Q: A loop of this target, a ubiquitin-like domain-containing protein from Rhizophagus, carries a phenylalanine right beside a histidine. How does a 69-residue minibinder meet it?

Target: MTEITLNCLIVPIGKLMNIPCIKVMQSITFYKASTYRELETVIQSRLGVPFNKIPLKFCIIQAESGIEKEMDGYDTFDEIFTSTEEPKAEHFHITVYPQSE

Starting binder: MLKRYIEELVKAFDGLPLSADLKERLKPYFIQAIKESDDPEDVEELIKVLRRGARKYKAYKERKKKKKQ

Predicted complex (target, then binder):
Amino acid sequence: MTEITLNCLIVPIGKLMNIPCIKVMQSITFYKASTYRELETVIQSRLGVPFNKIPLKFCIIQAESGIEKEMDGYDTFDEIFTSTEEPKAEHFHITVYPQSE
Amino acid sequence: MLKRYIEELVKAFDGLPLSADLKERLKPYFIQAIKESDDPEDVEELIKVLRRGARKYKAYKERKKKKKQ
């Protein structure tokens, strides 16, 4: 059972515009077998009322380039983070946006 | 005061481990968040958080460079 820690950058746009600025960076530890839905739930809980029911979209930040990729092609974080490419604590790994609609 | 906060935010943001294209796309959203805020302590905390991230990345690059001998 492998845990990973991901540094998430929450973009204050749209429904997320008024989140407290201290909450824009979230460090989350969870199991590598976790899903997109599990990450969404944890972040919504961290944001709290009234932001806790806003649907979220995630993009993966590639470690060396810093370029975003949409997460919709991945089922679990095992698929994103293989044993040869562990997430580094000094990097950002995820950008978080409100889901349109 | 607002102009100084925007300058400090941009400087901190430029140091983050993100691509140049991503930095330029996200900066306007963070600038707008500062403009919308009623609380200067919250704005200062945002800048501190971004500066901390930039400092950690800079230190990481320095350690990685030194290990290549």

A: Binder Leu16, Pro17 and Leu18 gather around that residue, target Phe92. The binder's second helix crosses target Val11 and Pro12, and its third runs from target Cys21 to Glu90. All structures and binding effects here are computed, and none has been tested experimentally. Each variant edits the binder and is compared with the baseline, the best design so far.

Q: Are Leu22→Ile, Arg25→Leu and Glu45→Lys together favourable for binding?

A: Unfavourable, by prediction. Ile22 still touches target Glu68, but Leu25 cannot keep arginine's salt bridge to it, and Lys45 leaves target Ile22. Either loss could contribute.

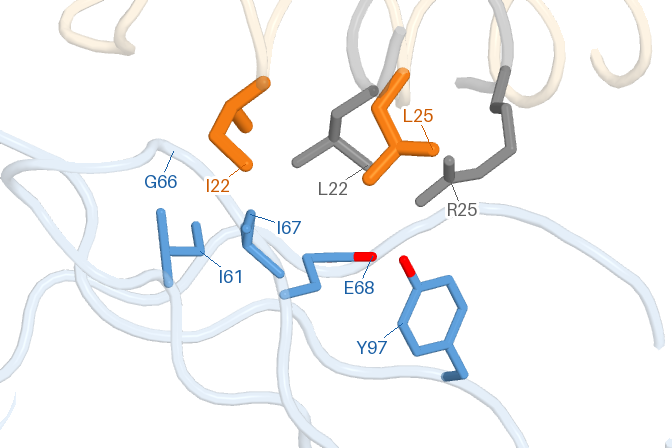
Leu22→Ile and Arg25→Leu near target Glu68 and Tyr97, with old side chains gray, new ones orange and target residues blue. Each close-up shows one of several predicted models, with close polar atoms joined by dashes; some don't hold up in repeat predictions, and the text doesn't count them.

Q: What does Pro17→Ile do to binding?

A: It leaves predicted binding about unchanged. Ile17 keeps target His91 but loses Phe92, as does binder Leu18, so that loop seems to tolerate some loosening. The baseline stays.

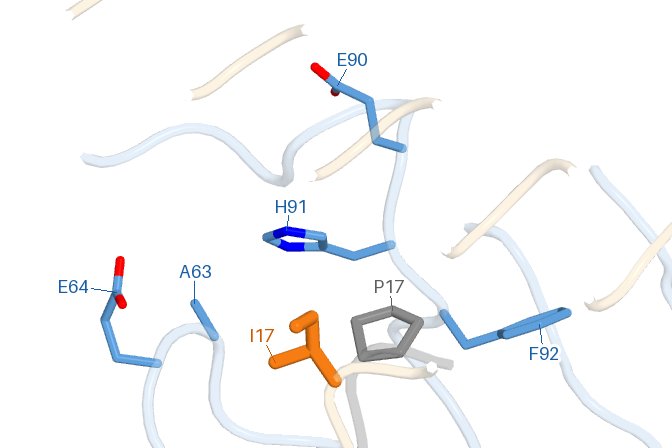
Pro17→Ile beside target His91 and Phe92.

Q: After Gly53→Lys, how well does the binder bind?

A: Probably far better. Glycine made no lasting contact, whereas lysine lies against target Met25 and Phe92 and hydrogen-bonds to the backbone of Ala89 and His91. Its long stem likely fills a gap while its amine reaches carbonyl oxygens. This becomes the baseline.

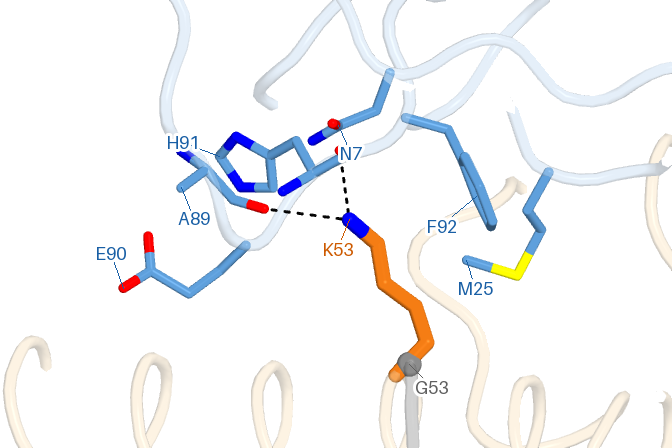
Gly53→Lys among target Met25, Ala89, His91 and Phe92.

Q: Is Phe30→Trp favourable?

A: Strongly unfavourable in the model. Phe30 nestles among target Leu9, Val11, Pro12 and Val24. Tryptophan adds target Met25 and a hydrogen bond to the Ile10 backbone, but loses Val11, and binder Asp42 loses its bond to target Cys21. The larger ring may unsettle the surrounding fit.

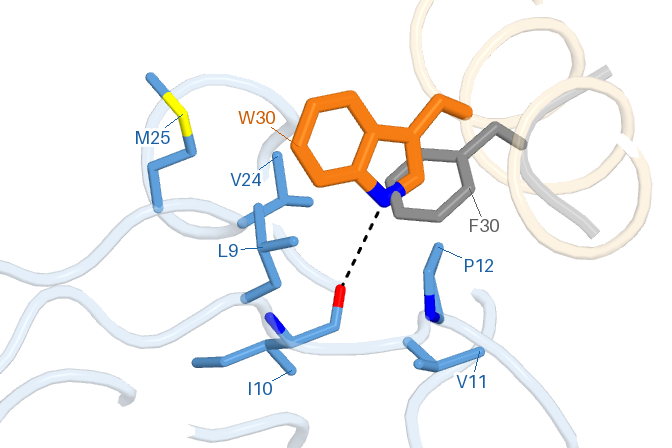
Phe30→Trp among target Leu9, Ile10, Val11, Pro12 and Val24.

Q: What do Tyr29→Asp and Val49→Lys do?

A: They enhance predicted binding and are carried forward. Asp29 still touches target Val11 and Ile13, Lys49 still touches Met25, and binder Leu46 gains target Val24. Such similar contacts explain little, and neither edit can be credited alone.

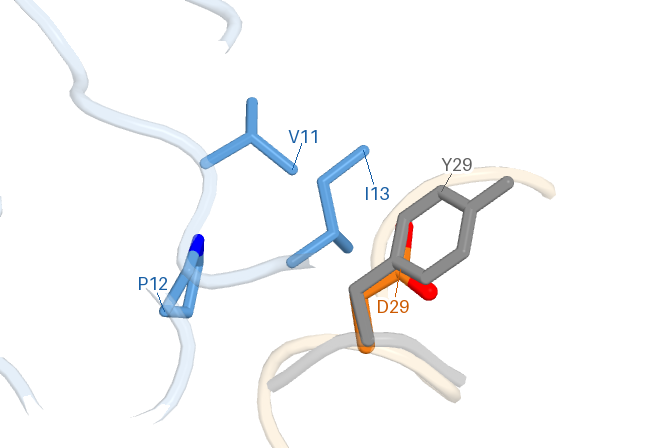
Tyr29→Asp beside target Val11 and Ile13.

Q: How well does it bind after Ile34→Trp, Lys53→Leu and Lys56→His?

A: Probably far less well. Leu53 touches target Glu90 and Phe92, but loses Met25 and has no amine for the backbone hydrogen bonds. Trp34 only grazes target Cys21, and His56 settles against Glu90. Losing Lys53 is the likeliest cause, though it is not isolated here.

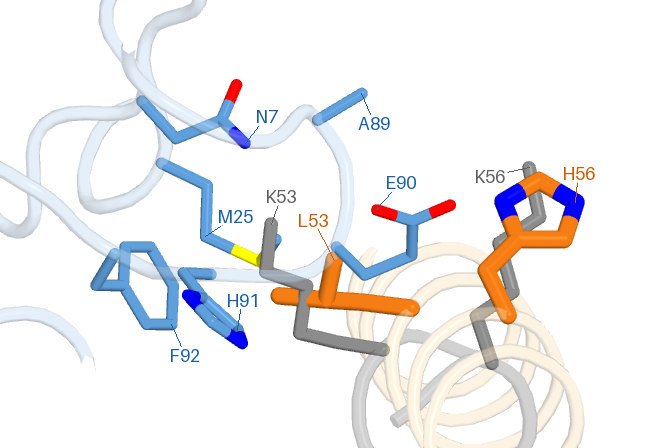
Lys53→Leu and Lys56→His near target Met25, Glu90, His91 and Phe92.

Q: Is Asp42→Glu favourable?

A: It looks neutral in the prediction, so Asp42 stays. Aspartate touches target Pro20, Cys21 and Ile22 and hydrogen-bonds to the backbone there. Glutamate keeps only the Ile22 contact, suggesting those bonds are dispensable in this setting.

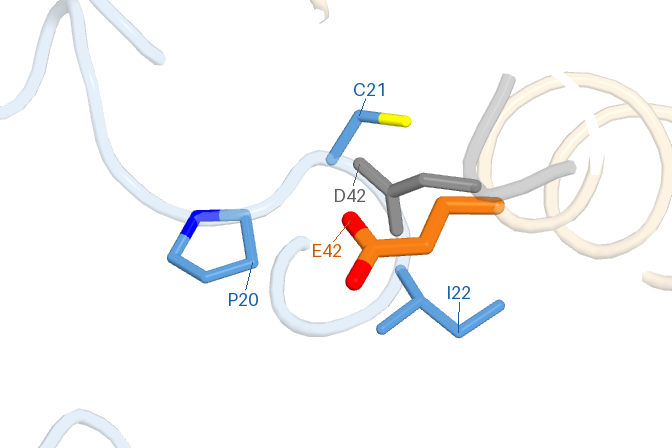
Asp42→Glu beside target Pro20, Cys21 and Ile22.

Q: What do Leu22→Glu, Arg25→Tyr and Tyr60→Phe do?

A: They severely impair predicted binding, and the model finds no reliable placement for the binder. Previously Leu22 and Arg25 met target Glu68, and Tyr60 met Glu90 and His91. Removing the salt bridge while adding an acid near Glu68 could cause repulsion.

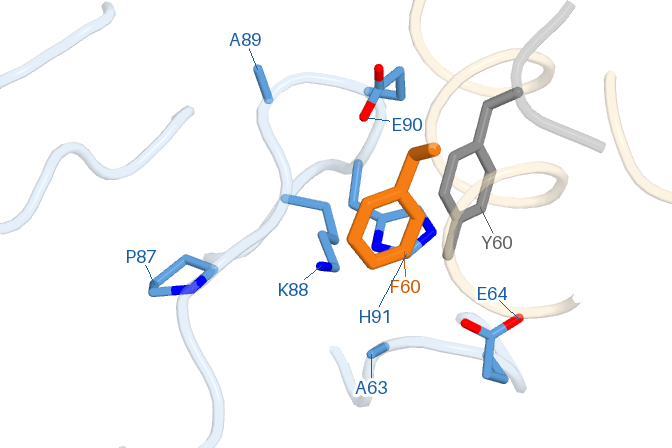
Tyr60→Phe near target Glu90 and His91, with the variant laid onto the baseline's pose.

Q: How well does it bind after Tyr57→Phe?

A: Probably about as well as before. Either ring rests against target His91, so the hydroxyl appears unnecessary. The baseline keeps tyrosine.

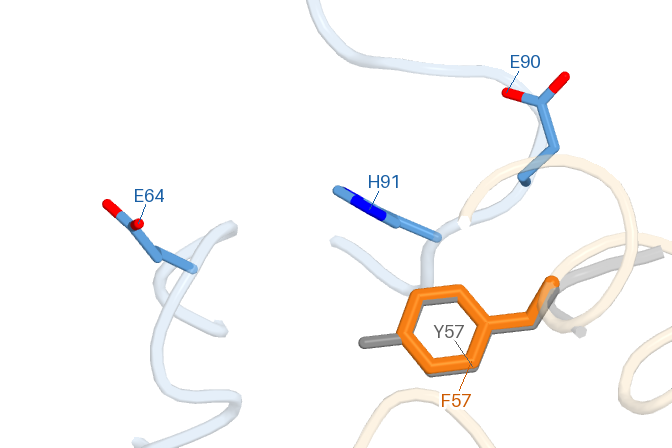
Tyr57→Phe beside target His91.

Q: Are Leu22→Met, Ala33→Ser and Ile34→Val favourable?

A: They look neutral in the model and are not kept. Met22 retains target Glu68, Ser33 retains Pro12, and Val34 gives up only a faint touch on Cys21. Binder Arg25 gains a hydrogen bond to target Tyr97, perhaps offsetting lost contacts with Met17 and Pro20.

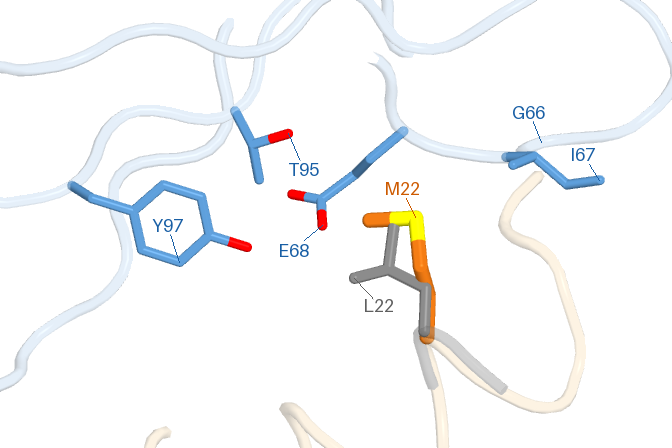
Leu22→Met near target Glu68 and Tyr97.

Q: What do Met1→Asn, Ala33→His and Asp42→Glu do?

A: They enhance predicted binding, and all three enter the baseline. Alanine touched only target Pro12, while His33 also reaches Ile19 and Cys21 and hydrogen-bonds to the backbone of Met17 and Ile19. Glu42 bonds to the target's Cys21 backbone. Since residue 1 stays off the interface and Asp42→Glu alone looked neutral, histidine is the plausible, though unproven, source of the gain.

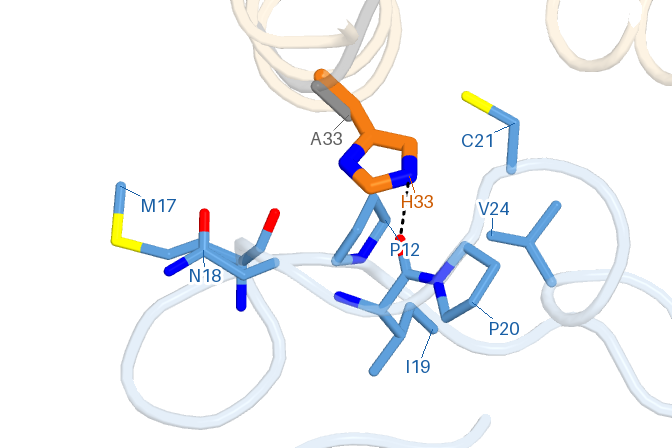
Ala33→His among target Pro12, Met17, Ile19 and Cys21.

Q: How well does it bind after Asp29→Glu?

A: Probably about the same. The longer acid keeps target Ile13 and loses Val11, apparently at little cost. Asp29 remains.

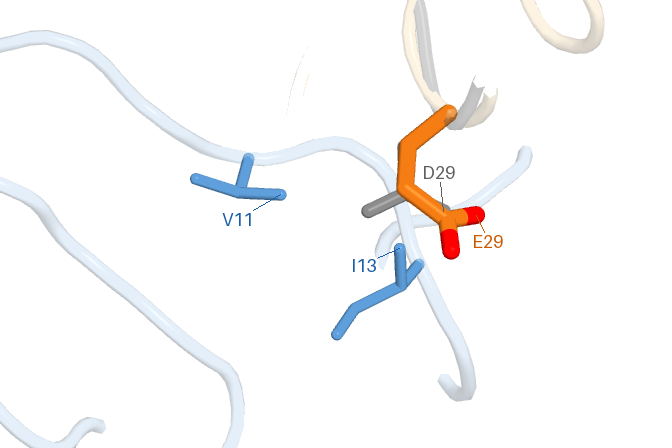
Asp29→Glu beside target Val11 and Ile13.

Q: Is His33→Trp favourable?

A: It is predicted to be strongly unfavourable. Tryptophan keeps the backbone hydrogen bonds and spreads onto target Met17, Pro20 and Val24. However, binder Asp29, Glu42 and Lys49 lose target Val11, Ile22 and Met25, respectively. The bulkier ring may win its contacts by displacing others.

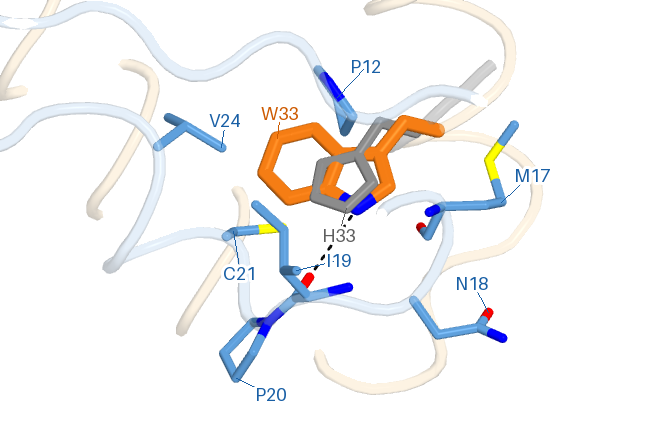
His33→Trp among target Pro12, Met17, Ile19, Pro20, Cys21 and Val24.

Q: What does Ser19→Thr do?

A: It impairs predicted binding. Serine forms a backbone-to-backbone hydrogen bond with target Gly66 and touches Ile67, while threonine merely touches Gly66. Binder Leu18 also loses target Ile61, and binder Lys64 its salt bridge to target Glu64. The extra methyl may hinder the loop's close approach.

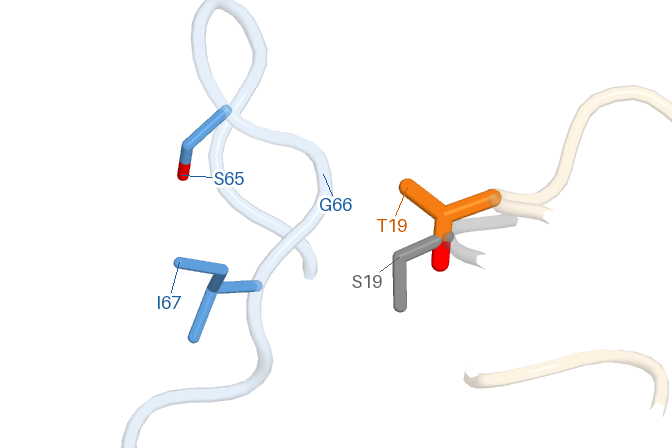
Ser19→Thr beside target Gly66 and Ile67.

Q: How well does it bind after Glu42→Arg?

A: Probably less well. Arginine only brushes target Pro20 and Cys21, losing the Ile22 contact and the Cys21 backbone bond. Backbone amides near the start of a helix, as here, tend to suit an acid better than a base.

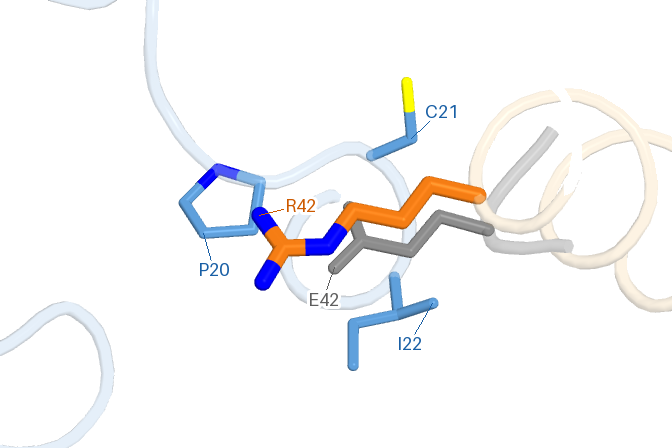
Glu42→Arg near target Pro20, Cys21 and Ile22.

Q: Are Phe30→Arg and Glu42→Asp favourable?

A: Strongly unfavourable by prediction, with no trustworthy binding pose. Aspartate served at 42 earlier, so suspicion falls on Arg30, which would put a charge where phenylalanine covered the target's nonpolar Leu9, Val11, Pro12 and Val24.

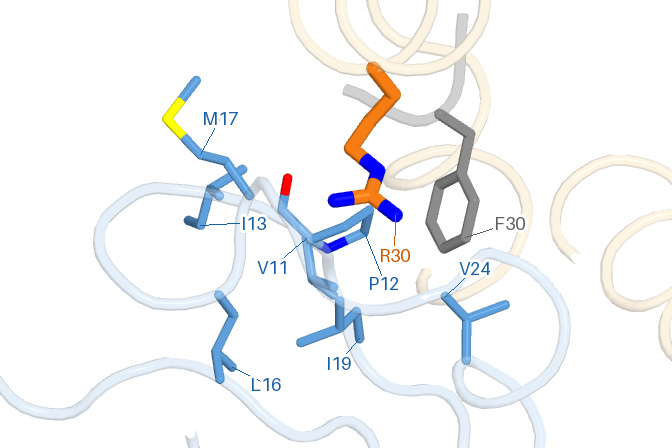
Phe30→Arg near target Val11, Pro12 and Val24, with the variant laid onto the baseline's pose.

Q: What do Leu16→Ile, Pro17→Arg and Ser37→Phe do?

A: They sharply impair predicted binding. Ile16 keeps target Phe92, and Phe37 trades a faint Cys21 contact for Asn18. Arg17 gains hydrogen bonds to target His91 and the backbone of Ile61, Gln62, Ala63 and Phe92. Yet binder Leu18 loses target Phe92, and Lys53 its bond to His91. Burying arginine may cost more than its bonds repay, but the contacts leave the cause unclear.

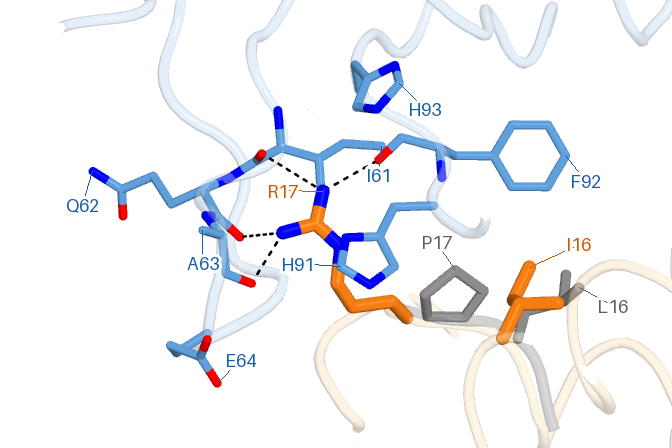
Pro17→Arg and Leu16→Ile near target Ile61, Ala63, His91 and Phe92.

Q: How well does it bind after Lys56→Glu and Tyr60→Arg?

A: Probably less well. Glu56 moves against target Glu90, acid beside acid. Arg60 gives up target His91, touches Lys88 and forms a salt bridge with Glu90, but binder Arg63 loses its own, and Lys53 loses its bond to target His91. The new bridge seems only to replace an old one.

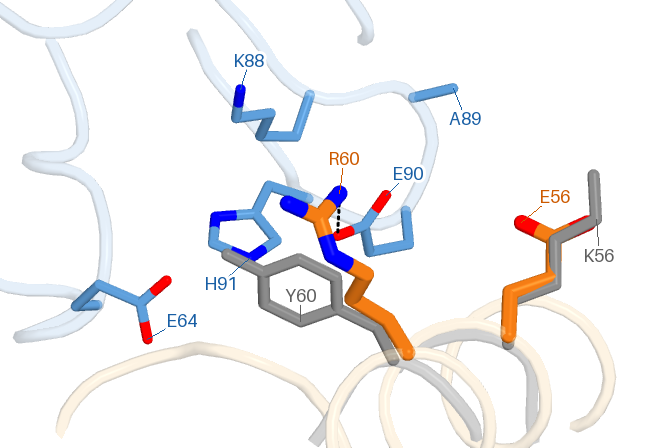
Tyr60→Arg and Lys56→Glu near target Lys88, Glu90 and His91.

Q: Which design is best overall?

A: The one carrying Met1→Asn, Tyr29→Asp, Ala33→His, Asp42→Glu, Val49→Lys and Gly53→Lys. It is predicted to bind far better than the start, with a confidently modelled interface.

Final binder: NLKRYIEELVKAFDGLPLSADLKERLKPDFIQHIKESDDPEEVEELIKKLRRKARKYKAYKERKKKKKQ

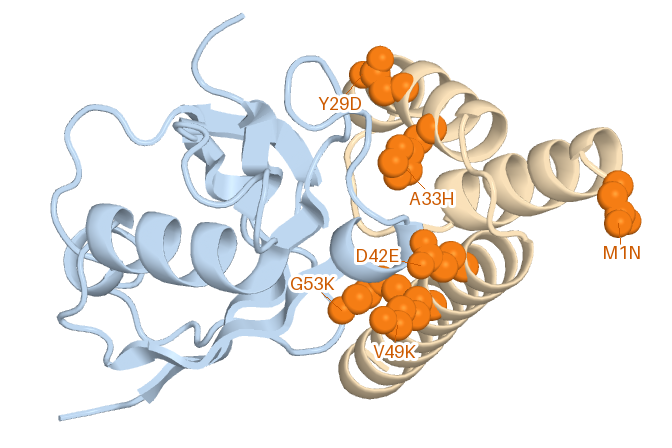
The final complex, with the target pale blue, the binder pale orange and side chains that differ from the start as orange spheres.

Q: What does this target want from a binder?

A: The predictions favour nonpolar contact combined with hydrogen bonds to the target's exposed backbone. Lysine at binder position 53, spanning target Met25 and Phe92 to reach Ala89 and His91, gives the clearest gain. Position 30 suits phenylalanine on the patch around target Pro12, and position 33 appears to suit histidine, which reaches the Met17 and Ile19 backbone.

Around these, they favour a small serine at 19 against target Gly66, an acid at 42 near Cys21, and nonpolar residues at 16 to 18 around Phe92. Arginines at 25 and 63, facing target Glu68 and Glu90, look worth keeping, though that evidence comes from combined edits. Position 29 accepts either acid, and 57 either tyrosine or phenylalanine.

They disfavour tryptophan at 30 or 33, threonine at 19, arginine at 42 and probably at 30, and new acids facing the target's glutamates. Added contacts are a poor guide when the rest of the modelled interface gives way to make room for them.